# Swapping side chains on a minibinder for a HIT domain protein

Our starting design was a 64-residue minibinder that laid its first helix across the target, a HIT domain-containing protein from Actinomycetes. The binding effects we discuss, like the structures behind them, were predicted and not measured.

Target sequence: MTSTTGDCPICAKHRGEGSLIGGPLIWQDDNVVVYHKPPGPTGRVFLGHLFVETRRHAPHLDQLTDAEATTVGWAAARAARALTLVLGPEAVFSAIVGRGVPHFHQHVFARHPGTPRELNWMASNEWTDAPHGDAAELAELADRLRPHFTASGDAGQCERAGAGADVVPIGGGDAGAAGEA

Starting binder: DDNFEFKEEDGRLYIESKTDNADWYDRSDLVDYVQYYREKGYEPEEIIFDLDKGKMKLILRKKQ

Structure prediction before any mutation:
């Protein structure tokens, strides 16, 4: 099966089909779904890489409706907070790339503690000793992430130990790429 | 997932992206192969993430 414009792999995943199934669903509403990256052929996966996707096959950011864009923004922030609280990363980064699959998806991913400093923010997932997990470990992570997408305001959850509330994230401050926007 | 080609020759395992269109998503899959094959008695000799060319390559040597 080849992937073409008519055979979008993200649309297929939303139908329960194709190679991208296996990534646990974290959160969804009528417009947006949040998934973790699925395990690959080894049965393992980098832990802490989320996708915020539109349900509609909208290729790029400029084609989102205002409602979609609003929910994407909220979901990306909740994804970043969830990763921060659950995994304790040095930083959480996000990017919209879409080079290979023209169906809107926003990456939200952890830079794990101990990631080598020579790996820039975009290369956090090139670390050969990064935490990877099997399907059971991934399911456990997903269970821990899901509560952070509840409708509660979380007003009392701003204070957390080791969260770097009084420091600038090193990854965010040193990247120099697109982080100034 | 068929994004990578595999070849074993002369005690080395070569894992390369199938197309010039490999991207950021595929990088952790290559790292996953590093971790997987270490458990199988291999050691990485070379790993290349070439974003400009959309190419990824991993060479592992089976340990004696």

At one end of the helix, binder W24 rested against target V97 and M122, and binder Y25 against target K37 and F51. Binder R27, D29 and R38 formed salt bridges with target E126, K37 and D129, respectively. Binder V31 and Q35 lay along the target loop running from E126 to H132, while binder D32 hydrogen-bonded to target T42 and H132.

Each variant was built on the best design so far and compared with it. Swaps always name binder residues.

## R27Y

For R27Y, the predicted binding verdict was strongly unfavorable. The arginine had paired with target E126 and hydrogen-bonded to the backbone of target M122. With tyrosine, the binder could not be placed reliably, plausibly because a neutral ring cannot replace that long, positively charged side chain.

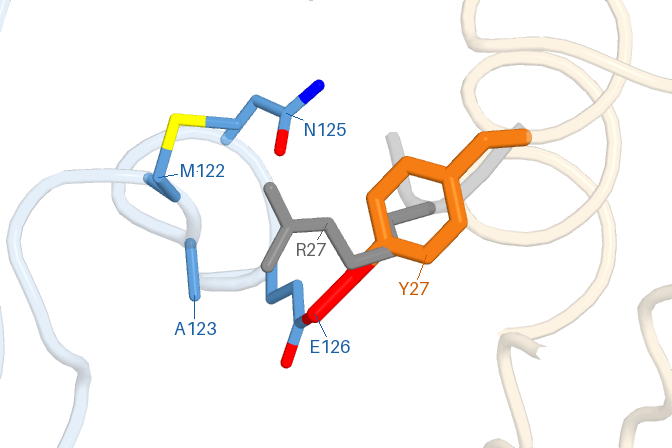
R27Y beside target M122 and E126, with the old side chain gray, the new one orange and target residues blue. The close-ups each come from a single predicted structure, whose polar contacts are dashed; the text follows the consensus of the predictions, so the two can differ.

## D1W/S28N/D29E

D1W/S28N/D29E was a large predicted regression. Binder D1 had no steady contact, S28 had nestled against target F46 and N125, and D29 had paired with target K37. Longer side chains might crowd that patch, but the variant's placement was uncertain and no single swap could be blamed.

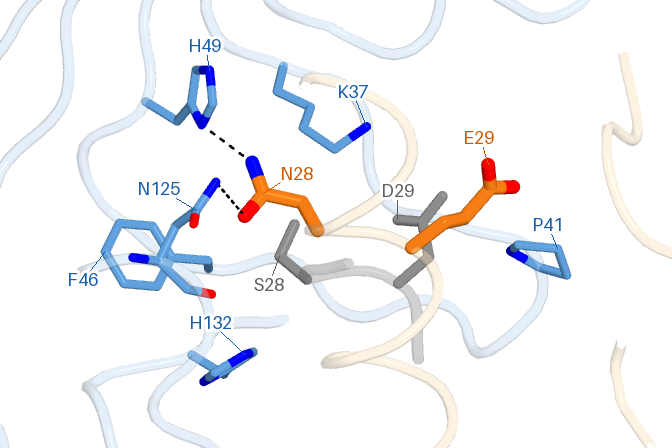
S28N and D29E near target K37, F46 and N125.

## W24I/Q35H

The W24I/Q35H variant was dropped, with far weaker predicted binding and no dependable docking. It removed both the large ring against target V97 and M122 and the amide bonded to the backbone of target T128 and A130. Either loss could have mattered.

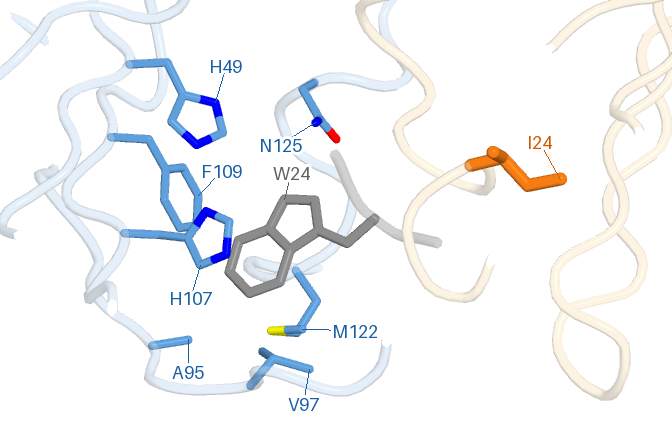
W24I, laid onto the earlier design's pose, near target V97, F109 and M122.

## Y33I/L51M

Turning to Y33I/L51M, the computed verdict was heavily against it. Binder Y33 had leaned on target T42, while L51 only grazed target R99. The model found no convincing arrangement for the variant, and those modest contacts did not explain why.

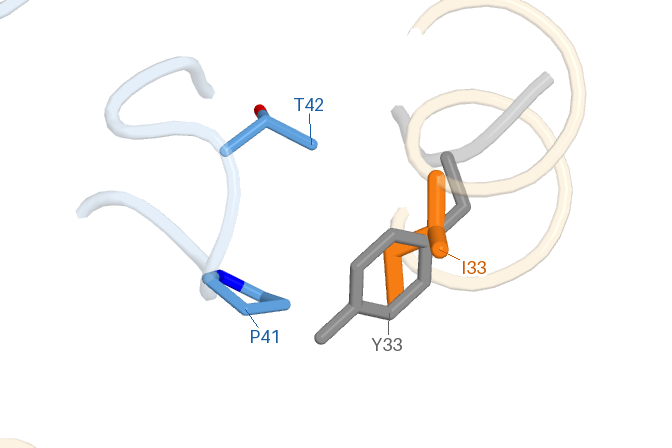
Y33I beside target P41 and T42.

## D20E/V31I/Q35L

With D20E/V31I/Q35L, predicted binding fell far behind, and the binder's position became uncertain. Binder D20 had merely brushed target R99, but V31 had fitted among target E126, W127, T128 and H132. Isoleucine added bulk there, and leucine could not make the side-chain hydrogen bonds of binder Q35; either may have contributed.

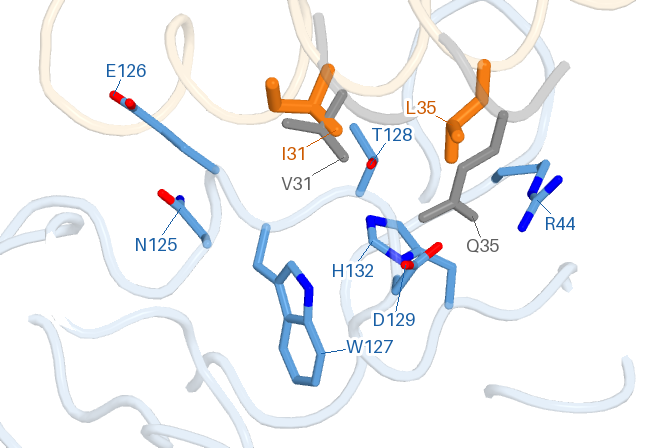
V31I and Q35L near target W127, T128 and H132.

## D32Y/F49N

We set D32Y/F49N aside, as it was expected to bind much worse. Binder D32 had sat among target T42, R44 and H132, and binder F49, on the third strand, against target E126. No trustworthy complex emerged, perhaps through crowding at 32, loss of the ring at 49, or both.

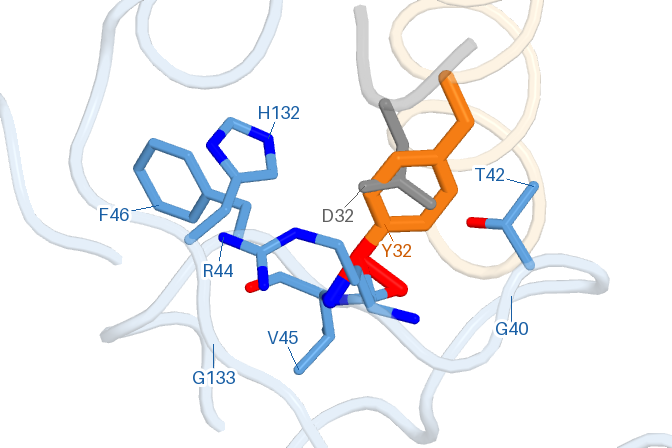
D32Y beside target T42, R44 and H132.

## D23S/S28Y/V31S

For D23S/S28Y/V31S, the prediction was again sharply unfavorable, with no settled binding position. Binder D23 had only skimmed target R99 and G100. The likelier troubles were a bulky ring where serine had met target F46, and a small polar group where valine had met target W127.

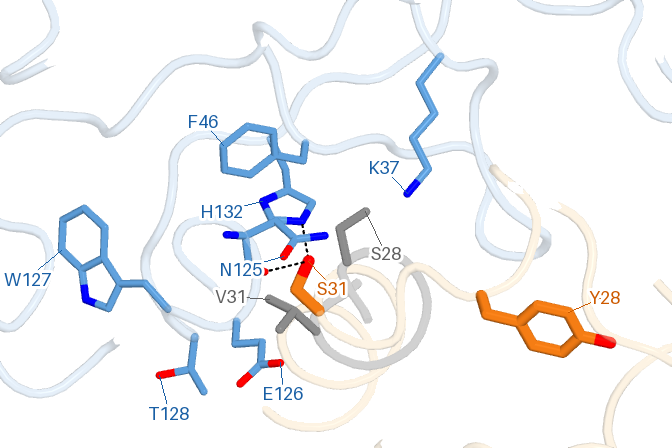
S28Y and V31S near target F46, W127 and H132.

## F49M

F49M was a predicted step back from the best design so far. Methionine still touched target E126, as phenylalanine had. The flat, rigid ring may have supported that contact, or the binder's own fold, better than a flexible chain.

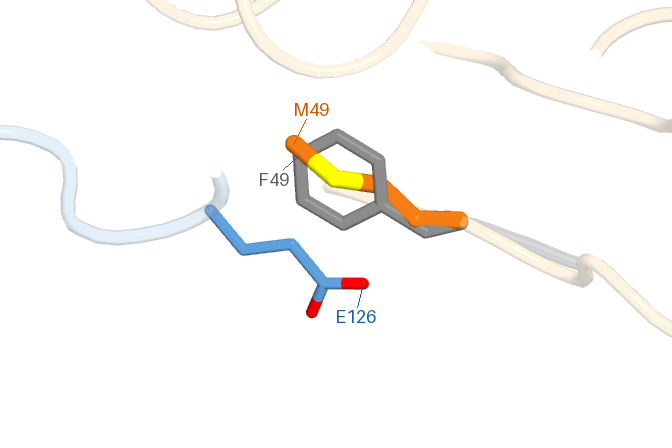
F49M beside target E126.

## S28T

S28T was discarded for weaker modelled binding. Threonine kept the contacts with target F46 and N125 and added a hydrogen bond to target K37, while binder Q35 gained one to target H132. Those gains did not explain the result; perhaps even an extra methyl group fitted poorly here.

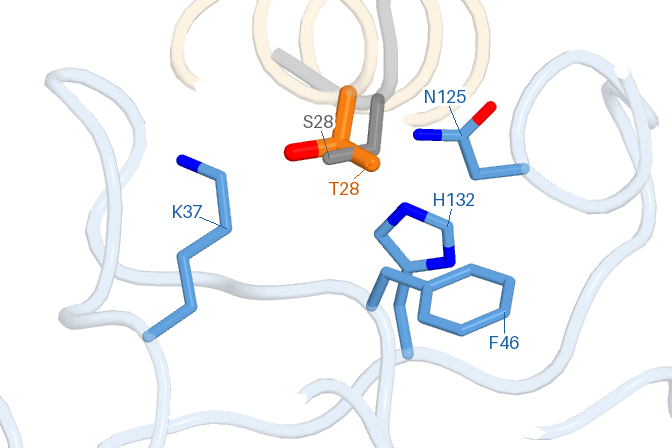
S28T among target K37, F46, N125 and H132.

## R27N/F49H

Looking at R27N/F49H, the computed verdict was unfavorable. Both new side chains hydrogen-bonded to target E126, but the salt bridge and the bond to the backbone of target M122 were gone. Neutral hydrogen bonds seemed a poor trade, although we could not separate the two swaps.

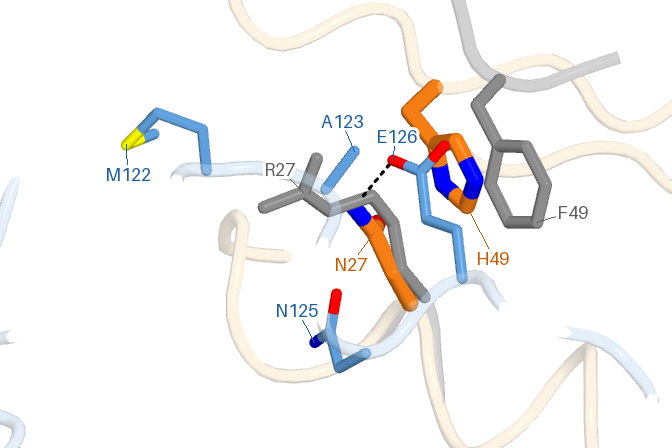
R27N and F49H near target M122 and E126.

## D23E/D32F/L51M

D23E/D32F/L51M brought a steep predicted decline and could not be docked with confidence. Binder D23 and L51 had been peripheral, both near target R99. That left suspicion, though no proof, on another aromatic ring at 32, in the space bounded by target T42, R44 and H132.

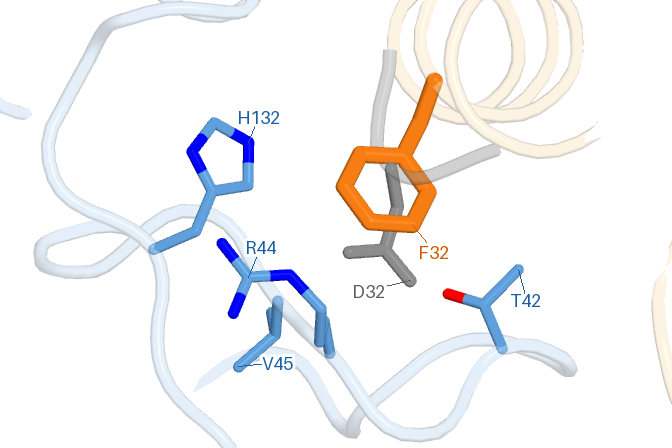
D32F beside target T42, R44 and H132.

## D32A

D32A was a keeper, predicted to bind better, and became the best design so far. Alanine gave up the hydrogen bonds to target T42 and H132, leaving only faint contact. Elsewhere, the backbone of binder S28 bonded to target H132, and binder E39 paired with target R44. Removing a confined charge may have let the helix settle more comfortably.

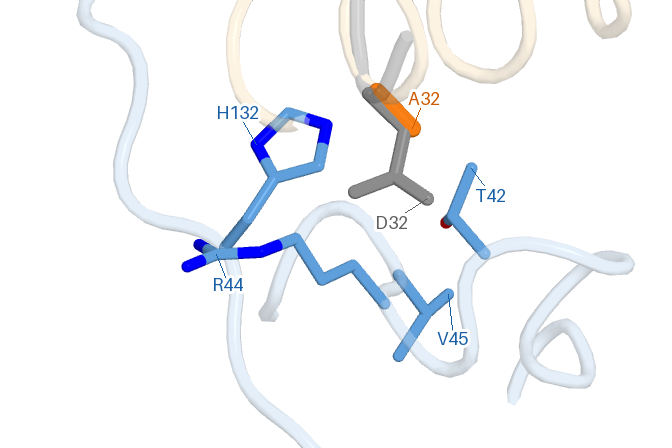
D32A beside target T42, R44 and H132.

## Y25E

For Y25E, the predicted verdict was neutral, so the swap was not kept. In the D32A design, the tyrosine touched target H107; glutamate reached target K37 and F51 as well. The ring appeared dispensable, but wider contact brought no clear gain.

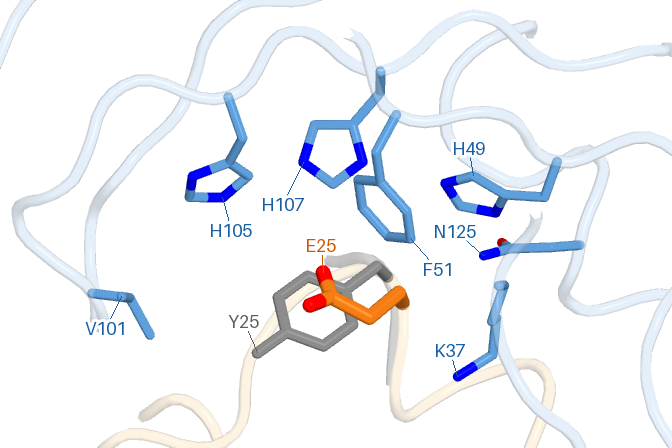
Y25E near target K37, F51 and H107.

## W24I/Y25E/Q35H

W24I/Y25E/Q35H was a predicted improvement, and we carried all three swaps forward. Isoleucine kept tryptophan's contacts with target H107 and F109, traded target M122 for V97, and made a backbone hydrogen bond to target N125. The backbone of binder E25 bonded to target K37, while binder H35 held only the bond to target T128.

Remember that W24I/Q35H had fared very badly without D32A and Y25E, and that Y25E alone had been neutral. The swaps apparently depended on their surroundings.

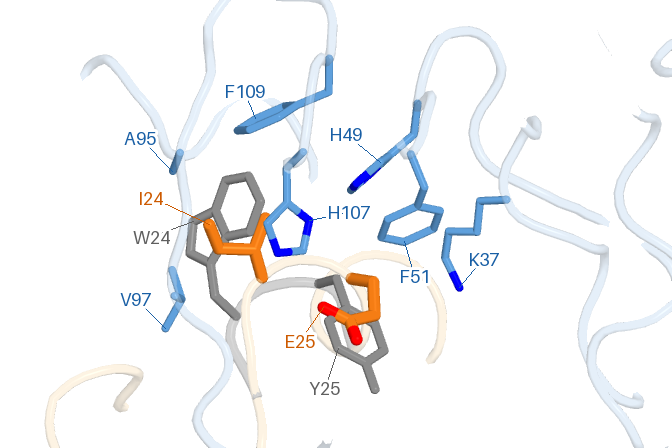
W24I and Y25E near target K37, V97, H107 and F109.

## I24M/F49N

The I24M/F49N variant was dropped for much poorer predicted binding. Methionine reached target M122, but position 24 lost its backbone bond to target N125, and binder R27 lost its bond to the same residue. Binder N49 hydrogen-bonded to target E126, yet once more a variant lacking F49 had lost ground. Either swap could have been responsible.

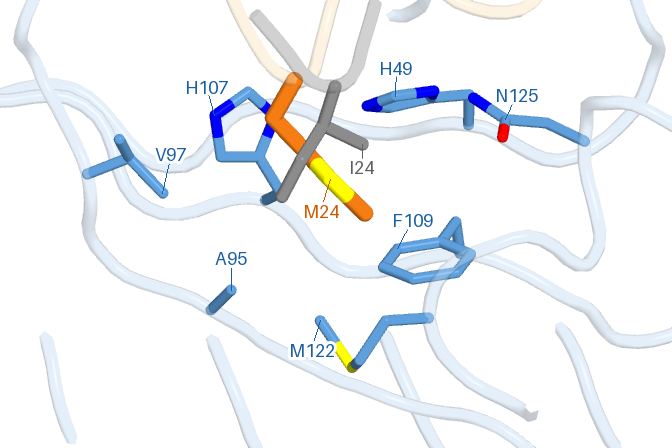
I24M near target V97, F109, M122 and N125.

## R27H

On R27H, the model's verdict was strongly negative, and it gave no reliable placement. By now the arginine engaged target M122, A123, N125 and E126. Histidine is shorter and mostly uncharged, so, like tyrosine and asparagine, it probably could not sustain that network.

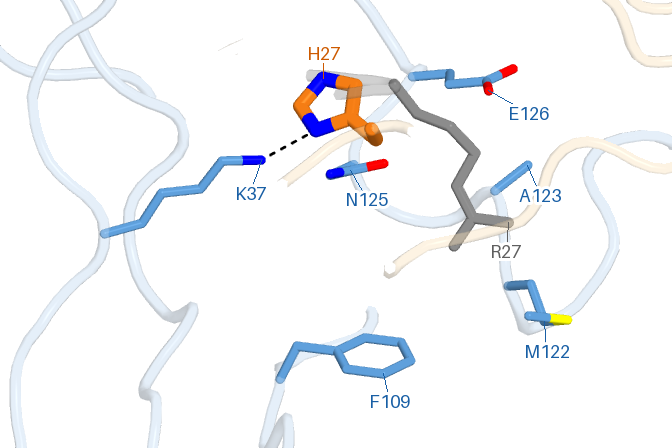
R27H beside target M122, A123, N125 and E126.

## N21S/I24R

N21S/I24R was a major predicted setback, leaving the binding arrangement unresolved. Binder N21 had rested against target R99 and G100, and I24 against target V97, H107 and F109. Burying arginine in that largely nonpolar pocket was a plausible cause, though it was not tested alone.

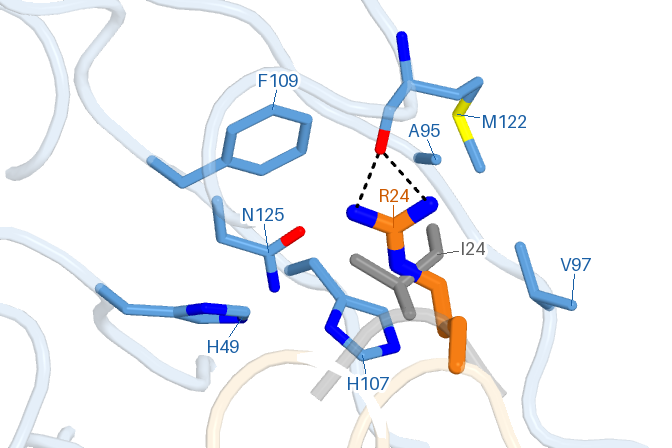
I24R near target V97, H107 and F109.

## H35Q/P44V

We kept H35Q/P44V, which was expected to bind better. The restored glutamine retained the bond to the backbone of target T128 and added bonds to target H132 and the backbone of target A130. Binder position 44 made no steady contact as proline or valine. Glutamine offered the visible explanation, but valine could have helped through the fold.

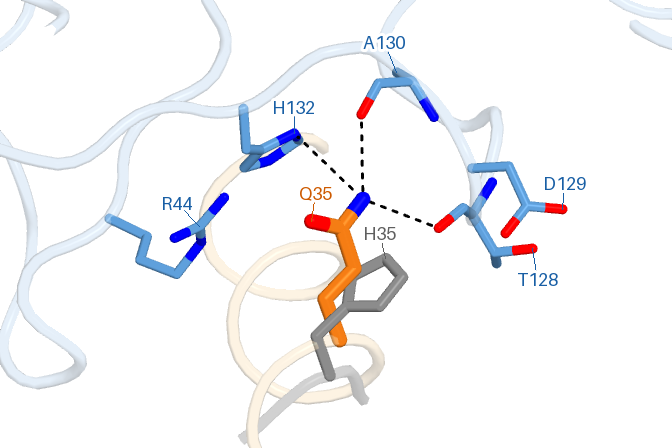
H35Q near target T128, A130 and H132.

## What this target wants from a binder

That variant was the overall best, carrying W24I, Y25E, D32A and P44V relative to the start. Its predicted binding was far better than the starting design's, and its interface was modelled with confidence.

Final binder: DDNFEFKEEDGRLYIESKTDNADIEDRSDLVAYVQYYREKGYEVEEIIFDLDKGKMKLILRKKQ

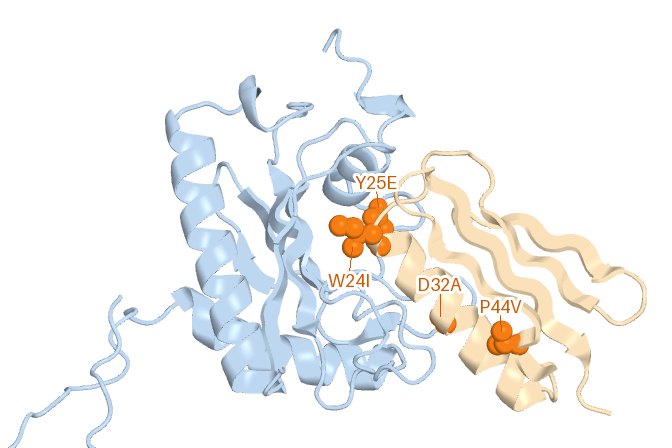
The final complex, with the target pale blue, the binder pale orange and side chains that differ from the start as orange spheres.

The predictions favored a helix anchored by arginine at binder position 27, reaching target E126 and the backbone of target M122. They favored small side chains at two positions: serine at 28, against target F46, and alanine at 32, near target T42 and H132. Phenylalanine was preferred at 49.

With less certainty, since these were changed only in combinations, they favored valine at 31 and glutamine at 35 along the target's E126 to H132 loop, and a nonpolar residue at 24 against target H107 and F109, with isoleucine suiting the later designs. Position 25 accepted tyrosine or glutamate. Binder D29 and R38 kept their salt bridges to target K37 and D129, though neither was tested alone.

The predictions argued against replacing binder R27 or F49, enlarging 28, and, more tentatively, putting rings at 32 or a charge at 24. They also cautioned against judging a swap by its hydrogen bonds alone: S28T added them and lost ground, while D32A surrendered its own and came out ahead.